# Tuning a nanobody against the endoribonuclease YbeY

The target is YbeY from Chloroflexota, a member of a family of bacterial endoribonucleases involved in ribosomal RNA maturation. The site of interest combines a stretch of helix with neighboring strands and loops, offering a mixture of aromatic, aliphatic and acidic side chains.

Target sequence: MSYEIFIHADPRYHHKIHDLEMIADTALHYLHAQPGDLTLVLADNETIQQLNNEFAGVNQPTDVLSFPNGDTDVETDRTYYGDIVLSIPFAEEQAREAGHSLKDELTLLILHGILHLLGFEHSDNRERQEMWSLQDEILAHLGSKITSPR

Starting nanobody sequence: QVQLVESGGGLVQAGGSLRLSCAASGRIQAISTMGWYRQAPGKQRELVAAILAMGRIKYGDFVKGRFTISRGNAKNTVYLQMNSLSVEDTAVYYCAASDNVFDFDTFFLVSGMEYWGQGTQVTVSS

Here is the predicted structure of the unmutated complex.
């Protein structure tokens, strides 16, 4: 198995986990990522705010945080890419404001988180265009009609 | 399934030092707590030291600067450097870890730990 996608969810959000493993798996395959694993953490605003404060010194909720690991097990040659933490209520509000579904919003956030775990940045114009182009391609493959925010 | 394996325990003279190591096998989240807890005969298990992956540390009150916890380059490994040991430090020392981020109040408590090692005996002779 090339990728294992773990879900660690606040029990309030267990009903929100449909397709999230498939979304992350599809993105990793499309990006030709090395064999490896990641965790999607489904949290509320209080939890993500505590993490944002603890690790970045920003005491505010946010939609997504990425926590890279990058360790490779020398015996299995598998990488643990890290954790992607999503605030479900933050994403619900963003989806409502944007006029699209929660599933579309979570897809955007997961793709963004994965690209950051893989080391993609948007620090210059070429990197931004490459990242957005990849996100748009993956969104289209998943059947979504939305595009990456600019 | 996570398994934790401690090493480095043993017999030491009072005033001496030991370094404990703990390695996790299996998957632990990048955002996790790992730590050391101890239990002396007839006493409750108590916090020695715990560390979040990104560096927030808590020590038990009895440590008083004598012990230092650190995480290794691989985030699934944790160390405890113990200096100025006394007879009162004699106990079984357990490595523990938790991936639970949903109850921040229990991050360092015994009750908040999900995975436990078998323990390593530390004996301090006078």
């Amino acid at each position: 198995m090339s990728y294992e996608i773990f879900i660690h969810a606040d029990p309030r959000y267990h009903h929100k986990i449909h397709d999230l493993e498939m979304i992350a798996d599809t993105a990793l395959h499309y990006l030709h990522a090395q064999p490896g694993d990641l965790t999607l953490v489904l949290a509320d605003n209080e939890t993500i705010q505590q993490l944002n404060n603890e690790f970045a010194g920003v005491n505010q909720p946010t939609d997504v945080l990425s926590f890279p690991n990058g360790d490779t097990d020398v015996e299995t040659d598998r990488t643990y890419y890290g954790d992607i933490v999503l605030s479900i209520p933050f994403a619900e509000e963003q989806a409502r404001e944007a006029g699209h579904s929660l599933k579309d919003e979570l897809t955007l956030l997961i793709l963004h988180g994965i690209l950051h775990l893989l080391g993609f940045e948007h620090s210059d114009n070429r990197e931004r265009q490459e990242m957005w182009s990849l996100q748009d391609e993956i969104l289209a493959h998943l059947g979504s009609k939305i595009t990456s925010p600019r | 399934q996570v398994q934790l394996v401690e090493s480095g325990g043993g017999l030491v003279q009072a005033g001496g030092s030991l370094r404990l190591s703990c390695a996790a096998s299996g998957r632990i989240q990048a955002i996790s707590t790992m730590g050391w807890y101890r239990q002396a005969p007839g006493k409750q298990r108590e916090l020695v030291a715990a560390i979040l992956a990104m560096g927030r540390i808590k020590y038990g009150d009895f440590v008083k600067g004598r012990f230092t916890i650190s995480r290794g380059n691989a985030k699934n490994t944790v160390y405890l450097q113990m200096n100025s040991l006394s007879v009162e430090d004699t106990a079984v020392y357990y490595c523990a870890a938790s991936d639970n981020v949903f109850d921040f109040d229990t991050f360092f408590l015994v009750s908040g730990m999900e995975y436990w090692g078998q323990g390593t005996q530390v004996t301090v002779s006078s």

All structures and changes in binding described here come from computation, not experiment. Residues are numbered sequentially along each chain, without an antibody numbering scheme. Every mutation is in the nanobody, whose binding loops are CDR1, CDR2 and CDR3, and each candidate is built from and compared with the best design so far.

1. What does R27G/I28V do in CDR1? Prediction: it greatly destabilizes the complex. In the starting binder, Arg27 lies against target Phe6 and Tyr80 and hydrogen bonds to Thr39, while the binder's Ile28 only grazes target Tyr80. The candidate has no reliable docked structure. Glycine removes the arginine side chain and may loosen the loop, though its effect cannot be separated from that of valine.

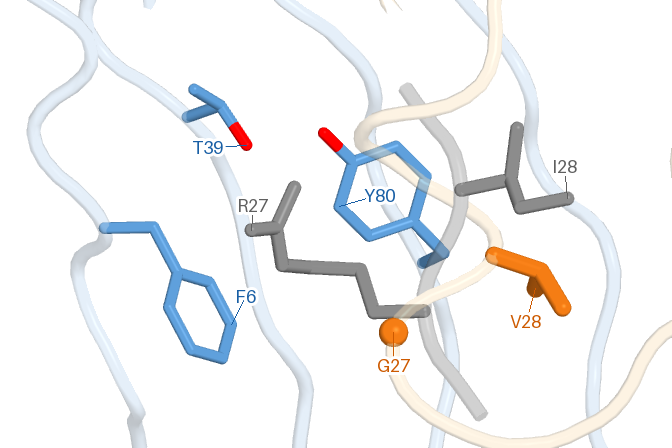
R27G/I28V overlaid on the earlier pose near target Phe6, Thr39 and Tyr80, with old side chains gray, new ones orange and target residues blue. Dashes in these pictures mark polar contacts in a single prediction; the text counts only contacts that most of the models share.

2. How does L52F/F102Y fare? Prediction: it underperforms in silico, so the starting design stays. Phe102 in CDR3 nestles among target His8, Ala9, Asp10, Val41 and Ala43, while Leu52 in CDR2 just brushes target Glu54. The candidate's placement is uncertain. Tyrosine's hydroxyl may be awkward to bury in that partly nonpolar patch, or the new ring at 52 may be too bulky.

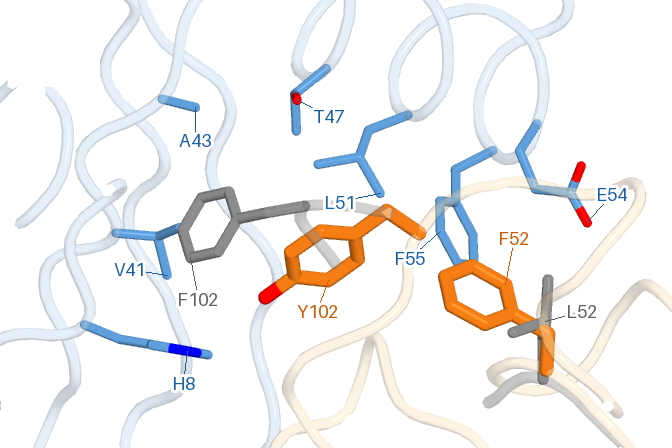
L52F/F102Y overlaid on the earlier pose near target His8, Val41, Glu54 and Phe55.

3. What comes of I28L/A53Y/F104W, one mutation in each loop? Prediction: it strongly stabilizes the complex. Where Ala53 has no consistent contact, Tyr53 meets the rings of target Phe55 and Phe67. Phe104 reaches only target Gln50, but the broader Trp104 also covers Leu51 and Glu54 on the same helix. Binder Val101 gains contact with target Leu51, while Leu28 stays peripheral. Added aromatic packing is the likely benefit, although no mutation is tested alone. All three carry forward.

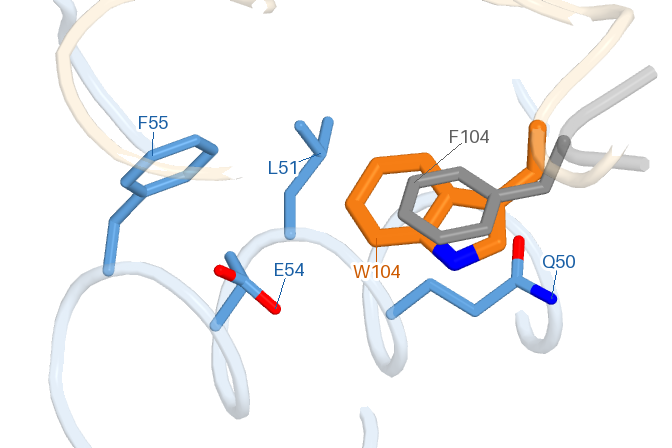
F104W beside target Gln50, Leu51, Glu54 and Phe55.

4. What happens when L28F/I31Y puts rings into CDR1? Prediction: the pair is very harmful. Binder Ile31 fits against target Leu51, Phe67 and Asp83, with a backbone hydrogen bond to that aspartate, whereas Leu28 hardly engages the target. No dependable pose emerges after the change. Tyrosine may overfill the space that isoleucine occupies, though Phe28 could also contribute.

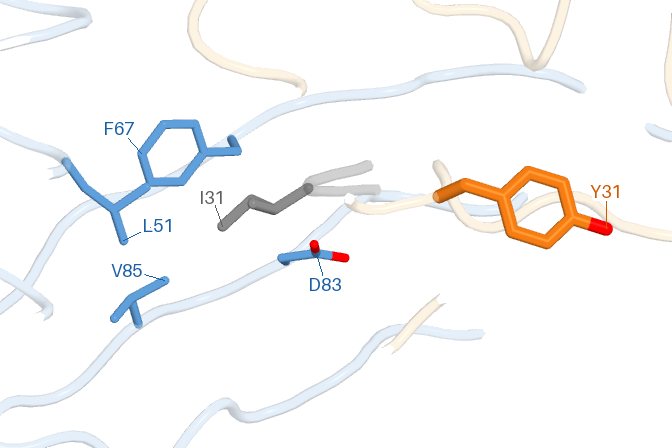
I31Y overlaid on the earlier pose near target Leu51, Phe67, Asp83 and Val85.

5. How does R27Y/Y53I/W104L compare? Prediction: it falls far behind the best design so far. The mutations replace Arg27 beside target Phe6, Tyr53 against target Phe55 and Phe67, and Trp104 along the target helix. The smaller side chains at 53 and 104 plausibly cover less surface, but without a trustworthy pose the loss cannot be traced to one position.

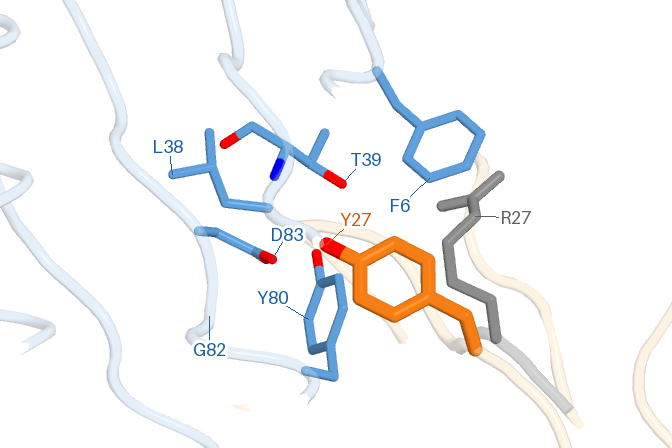
R27Y overlaid on the earlier pose near target Phe6, Thr39 and Tyr80.

6. What is the effect of Q29R/W104L? Prediction: it is helpful, and both mutations are kept. Like Gln29, Arg29 hydrogen bonds to target His8 and rests against His8 and Thr39, though it gives up packing with Asp83. Leu104 retains only target Leu51 from tryptophan's footprint. Elsewhere, binder Ala30 gains packing with target Asp83, and binder Leu52 with target Glu54 and Phe55. These adjustments, or a positive charge near an acidic surface, may outweigh the lost contacts.

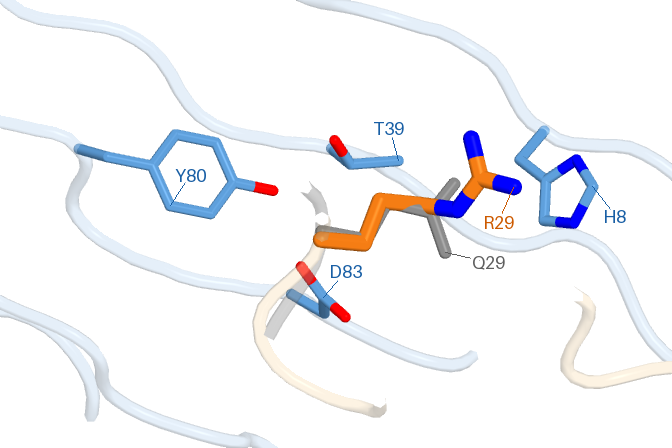
Q29R beside target His8, Thr39, Tyr80 and Asp83.

7. Where does R27W/A30R/Y53I lead? Prediction: the complex is much less stable. Binder Ala30 sits against target Phe67 and bonds through its backbone to Asp83. In the candidate the pose shifts, and Arg30 instead engages target Phe6, His8 and Tyr80. Ile53 trades tyrosine's hold on target Phe55, Phe67 and the Pro68 backbone for glancing contacts, and Trp27 loses arginine's light touch on target Phe6. Binder Arg29 also loses its partners. New packing by binder Met54 on target Leu51, Phe67 and Val85 apparently cannot compensate.

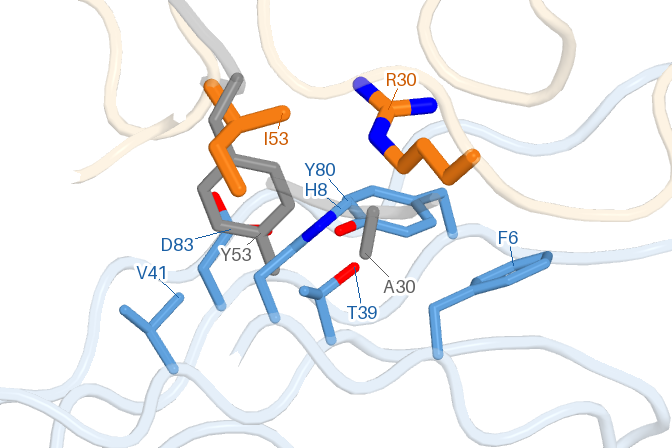
A30R/Y53I near target Phe6, His8, Tyr80 and Asp83, with the old binder overlaid on the new pose.

8. What does L104W/F107R do in CDR3? Prediction: it outperforms the best design so far in silico. Leu104 contacts only target Leu51, whereas Trp104 spreads across Gln50, Leu51, Glu54 and Phe55. Phe107 has no lasting contact, and Arg107 just reaches target Glu54. Wider coverage of the helix is a plausible explanation, perhaps aided by charge attraction. Both mutations carry forward.

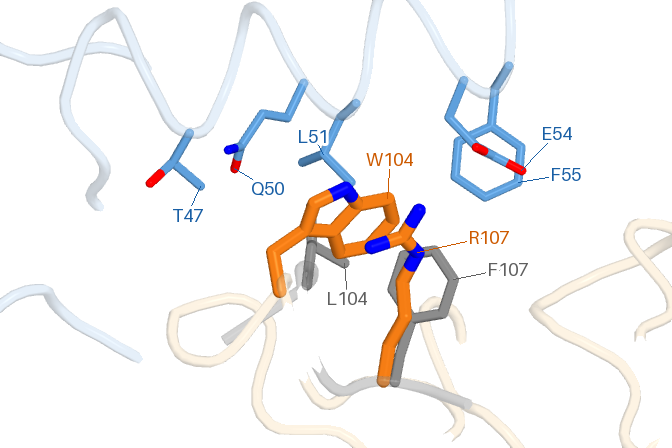
L104W/F107R beside target Gln50, Leu51, Glu54 and Phe55.

9. How does the complex respond to N100L/R107Y? Prediction: it is severely destabilized. Binder Asn100 only skims target His8, as binder Arg107 does target Glu54, yet the candidate cannot be placed with confidence. Such light contacts do not explain the result. A change in the shape or charge of CDR3 is one possibility.

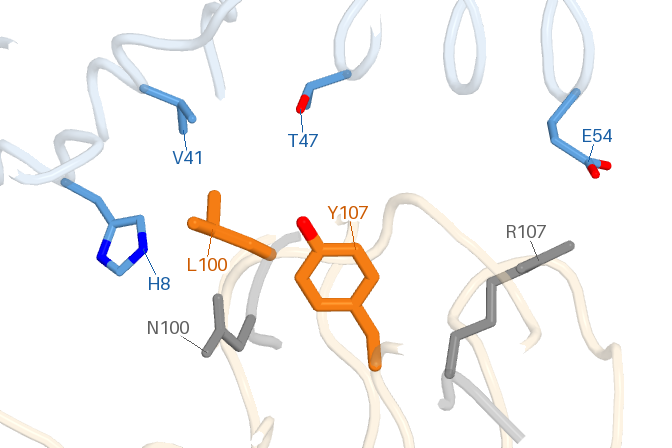
N100L/R107Y with target His8, Val41, Thr47 and Glu54.

10. What about the branched side chains of L52I/F102V? Prediction: this candidate underperforms by a wide margin. Val102 keeps target His8, Ala9 and Asp10 but misses Val41, Ala43 and Thr47, which phenylalanine also reaches. Ile52 holds on to target Phe55 but loses Glu54. The binder's framework residue Lys75 loses its salt bridge and other contacts with target Asp71, while binder Arg56 gains a hydrogen bond to the backbone of target Glu54. Valine seems too short to span its patch, though both mutations may matter.

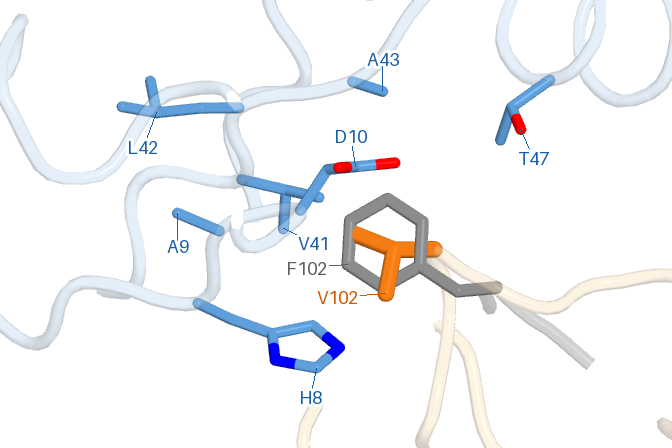
F102V beside target His8, Ala9, Asp10, Val41, Ala43 and Thr47.

11. What follows from A30R/I31N/Y53G? Prediction: a large loss of stability. Binder Ala30 and Ile31 both lean on target Phe67 and make backbone hydrogen bonds to Asp83, and binder Tyr53 contacts the same phenylalanine. No convincing pose remains. A long charged side chain, a polar amide and a glycine probably make poor substitutes for the nonpolar surfaces around that ring.

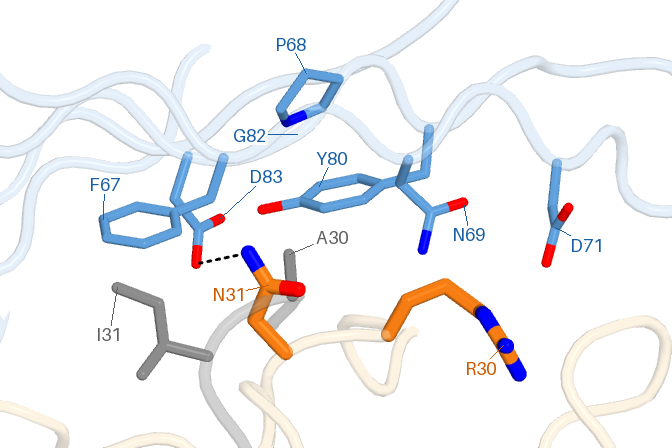
A30R/I31N beside target Phe67, Gly82 and Asp83.

12. How does R29S/I31L/F102M perform? Prediction: it is highly harmful. The candidate has no well-defined placement, so explanations rest on the old contacts. Serine may be too short to reach target His8 and Thr39 as Arg29 does. Leucine changes the branching that Ile31 presents to target Leu51 and Phe67, and methionine lacks the flat ring of Phe102. Staying hydrophobic may not be enough, but the three effects are entangled.

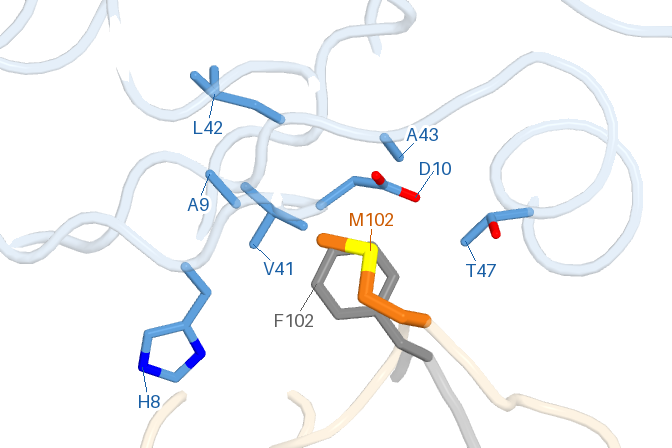
F102M beside target His8, Asp10, Val41 and Ala43.

13. What does R27K/A30H change? Prediction: it sharply destabilizes the complex. In the best design so far, Arg27 forms salt bridges with target Glu4 and Asp37 and lies against Phe6, while binder Ala30 tucks against target Phe67, Gly82 and Asp83. The new contacts cannot be assigned reliably. Lysine keeps the charge but lacks arginine's forked hydrogen-bonding group, and histidine may crowd alanine's niche.

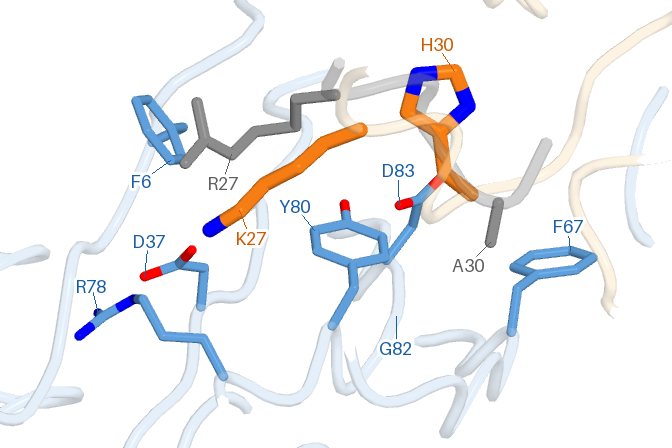
R27K/A30H overlaid on the earlier pose near target Phe6, Asp37, Phe67 and Asp83.

14. Where does R29N/A30K/V101G rank? Prediction: far below the best design so far. Binder Val101 normally contacts target Thr47 and Leu51, and glycine leaves no side chain to do so. Asparagine shortens the reach from position 29 toward target His8, and lysine adds bulk at 30. Any of these could account for the failure to find a credible pose.

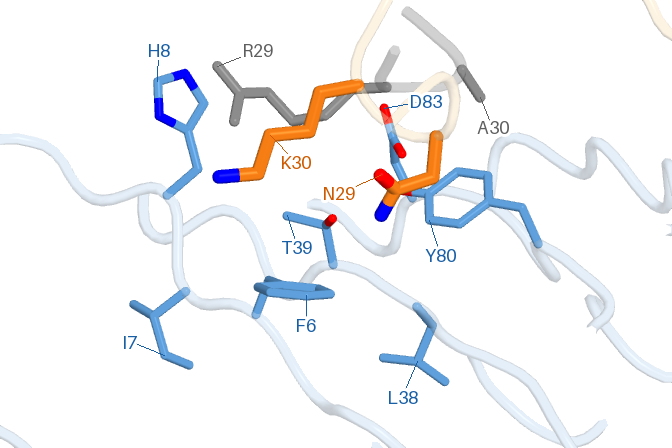
R29N/A30K overlaid on the earlier pose near target His8, Thr39, Tyr80 and Asp83.

15. What if L28W/W104L adds a tryptophan to CDR1 and removes one from CDR3? Prediction: the exchange is strongly harmful. Trp104 covers the target helix and Leu28 merely grazes target Tyr80, while the candidate's pose is unresolved. Leucine at 104 probably gives up some packing, but it docks in candidate 6. That casts suspicion on the bulky Trp28 as well, in keeping with candidate 4, which also has a ring there.

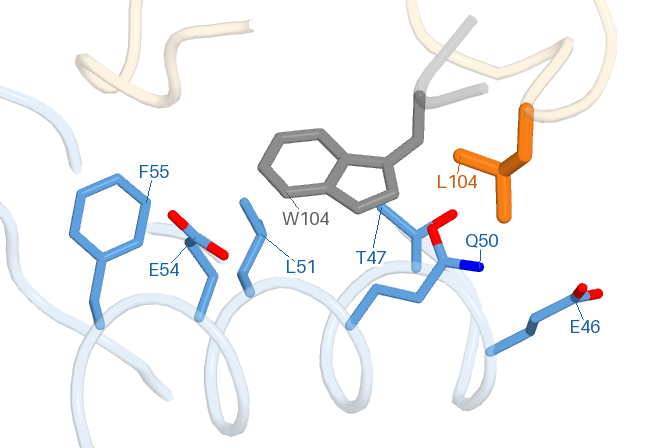
W104L beside target Gln50, Leu51, Glu54 and Phe55.

16. How does R56Y/W104M turn out? Prediction: it underperforms badly in silico. Arg56 in CDR2 forms a salt bridge with target Glu54, whereas neutral Tyr56 finds no steady partner. Met104 keeps target Gln50 but lets go of Leu51, Glu54 and Phe55. Binder Leu52 also loses target Glu54, and binder Lys75 loses a hydrogen bond to the backbone of target Asn69. The likely cost is losing both charge pairing and packing around the helix.

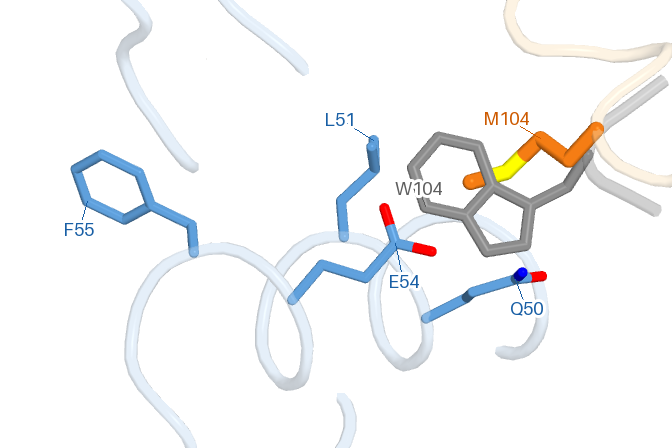
W104M beside target Gln50, Leu51, Glu54 and Phe55.

17. What is the result of F102I/R107K? Prediction: the complex loses a great deal of stability. Lysine preserves the charge of Arg107, which scarcely meets target Glu54, while isoleucine replaces a ring that spans target residues from His8 to Ala43 and Thr47. The mutation at 102 is therefore the likelier cause, although there is no secure pose to confirm it.

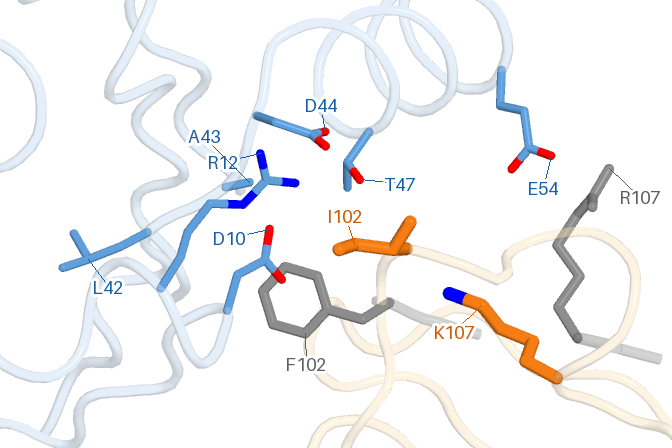
F102I/R107K with target Asp10, Ala43, Thr47 and Glu54.

18. What does A30P/Y53G/W104F bring? Prediction: it is very harmful. Proline lacks a backbone NH, so it may break the hydrogen bond between binder Ala30 and target Asp83. Glycine removes the tyrosine that engages target Phe55, Phe67 and Pro68, and phenylalanine offers the target helix less surface than tryptophan. These remain inferences, since the candidate does not dock convincingly.

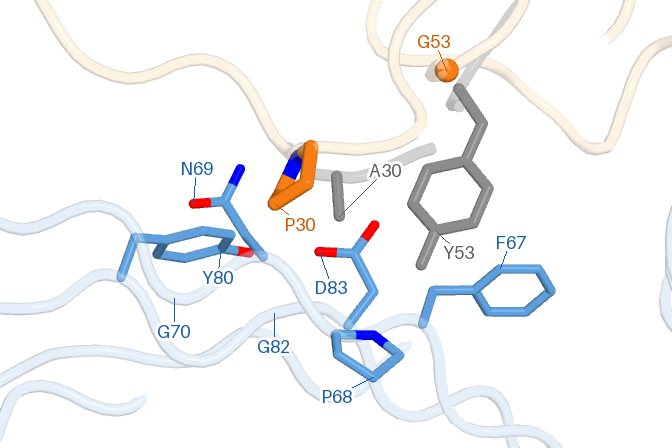
A30P/Y53G overlaid on the earlier pose near target Phe67, Pro68, Gly82 and Asp83.

The best design overall is candidate 8, which differs from the start by I28L/Q29R/A53Y/F104W/F107R. It far outperforms the starting nanobody in silico, and its interface is predicted with confidence.

Final nanobody sequence: QVQLVESGGGLVQAGGSLRLSCAASGRLRAISTMGWYRQAPGKQRELVAAILYMGRIKYGDFVKGRFTISRGNAKNTVYLQMNSLSVEDTAVYYCAASDNVFDWDTRFLVSGMEYWGQGTQVTVSS

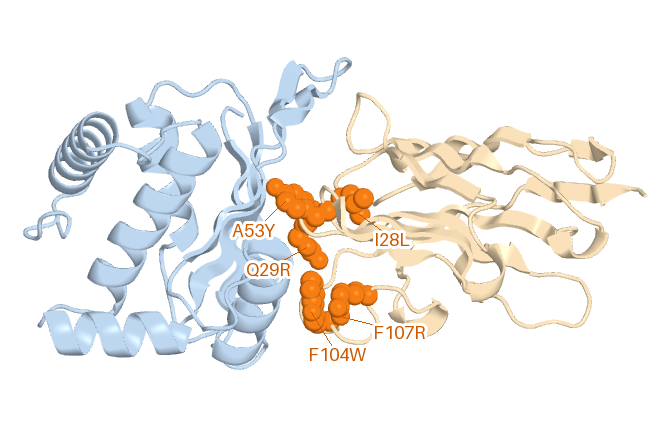
The whole final complex, with the target pale blue, the binder pale orange and the side chains that differ from the start as orange spheres.

What does YbeY want from a binder? Because the mutations come in groups, the preferences at single positions are inferred. The predictions favor three aromatic anchors on the nanobody: Tyr53 against target Phe55 and Phe67, Phe102 across the patch around target His8, Val41 and Ala43, and Trp104 along the target helix from Gln50 to Phe55. Leucine can serve at 104 in one setting, but covers less. The binder's aliphatic Leu52 and Val101 complete the packing on that helix.

In CDR1, the predictions favor a small Ala30 and a branched, nonpolar Ile31, which fit against target Phe67 and hydrogen bond through their backbones to Asp83. Binder Arg29 supplies a long side chain that hydrogen bonds to target His8. Around this core, positive binder residues pair with the target's acids: Arg27 with Glu4 and Asp37, Arg56 with Glu54, and Lys75 with Asp71.

The predictions argue against rings at binder positions 28 and 31, bulk or proline at 30, a smaller side chain at 53, and every tested replacement for Phe102, Arg27 or Arg56. They also suggest caution with the binder's Asn100 and Arg107, where changing the pair carries a large computed penalty despite very little contact with the target.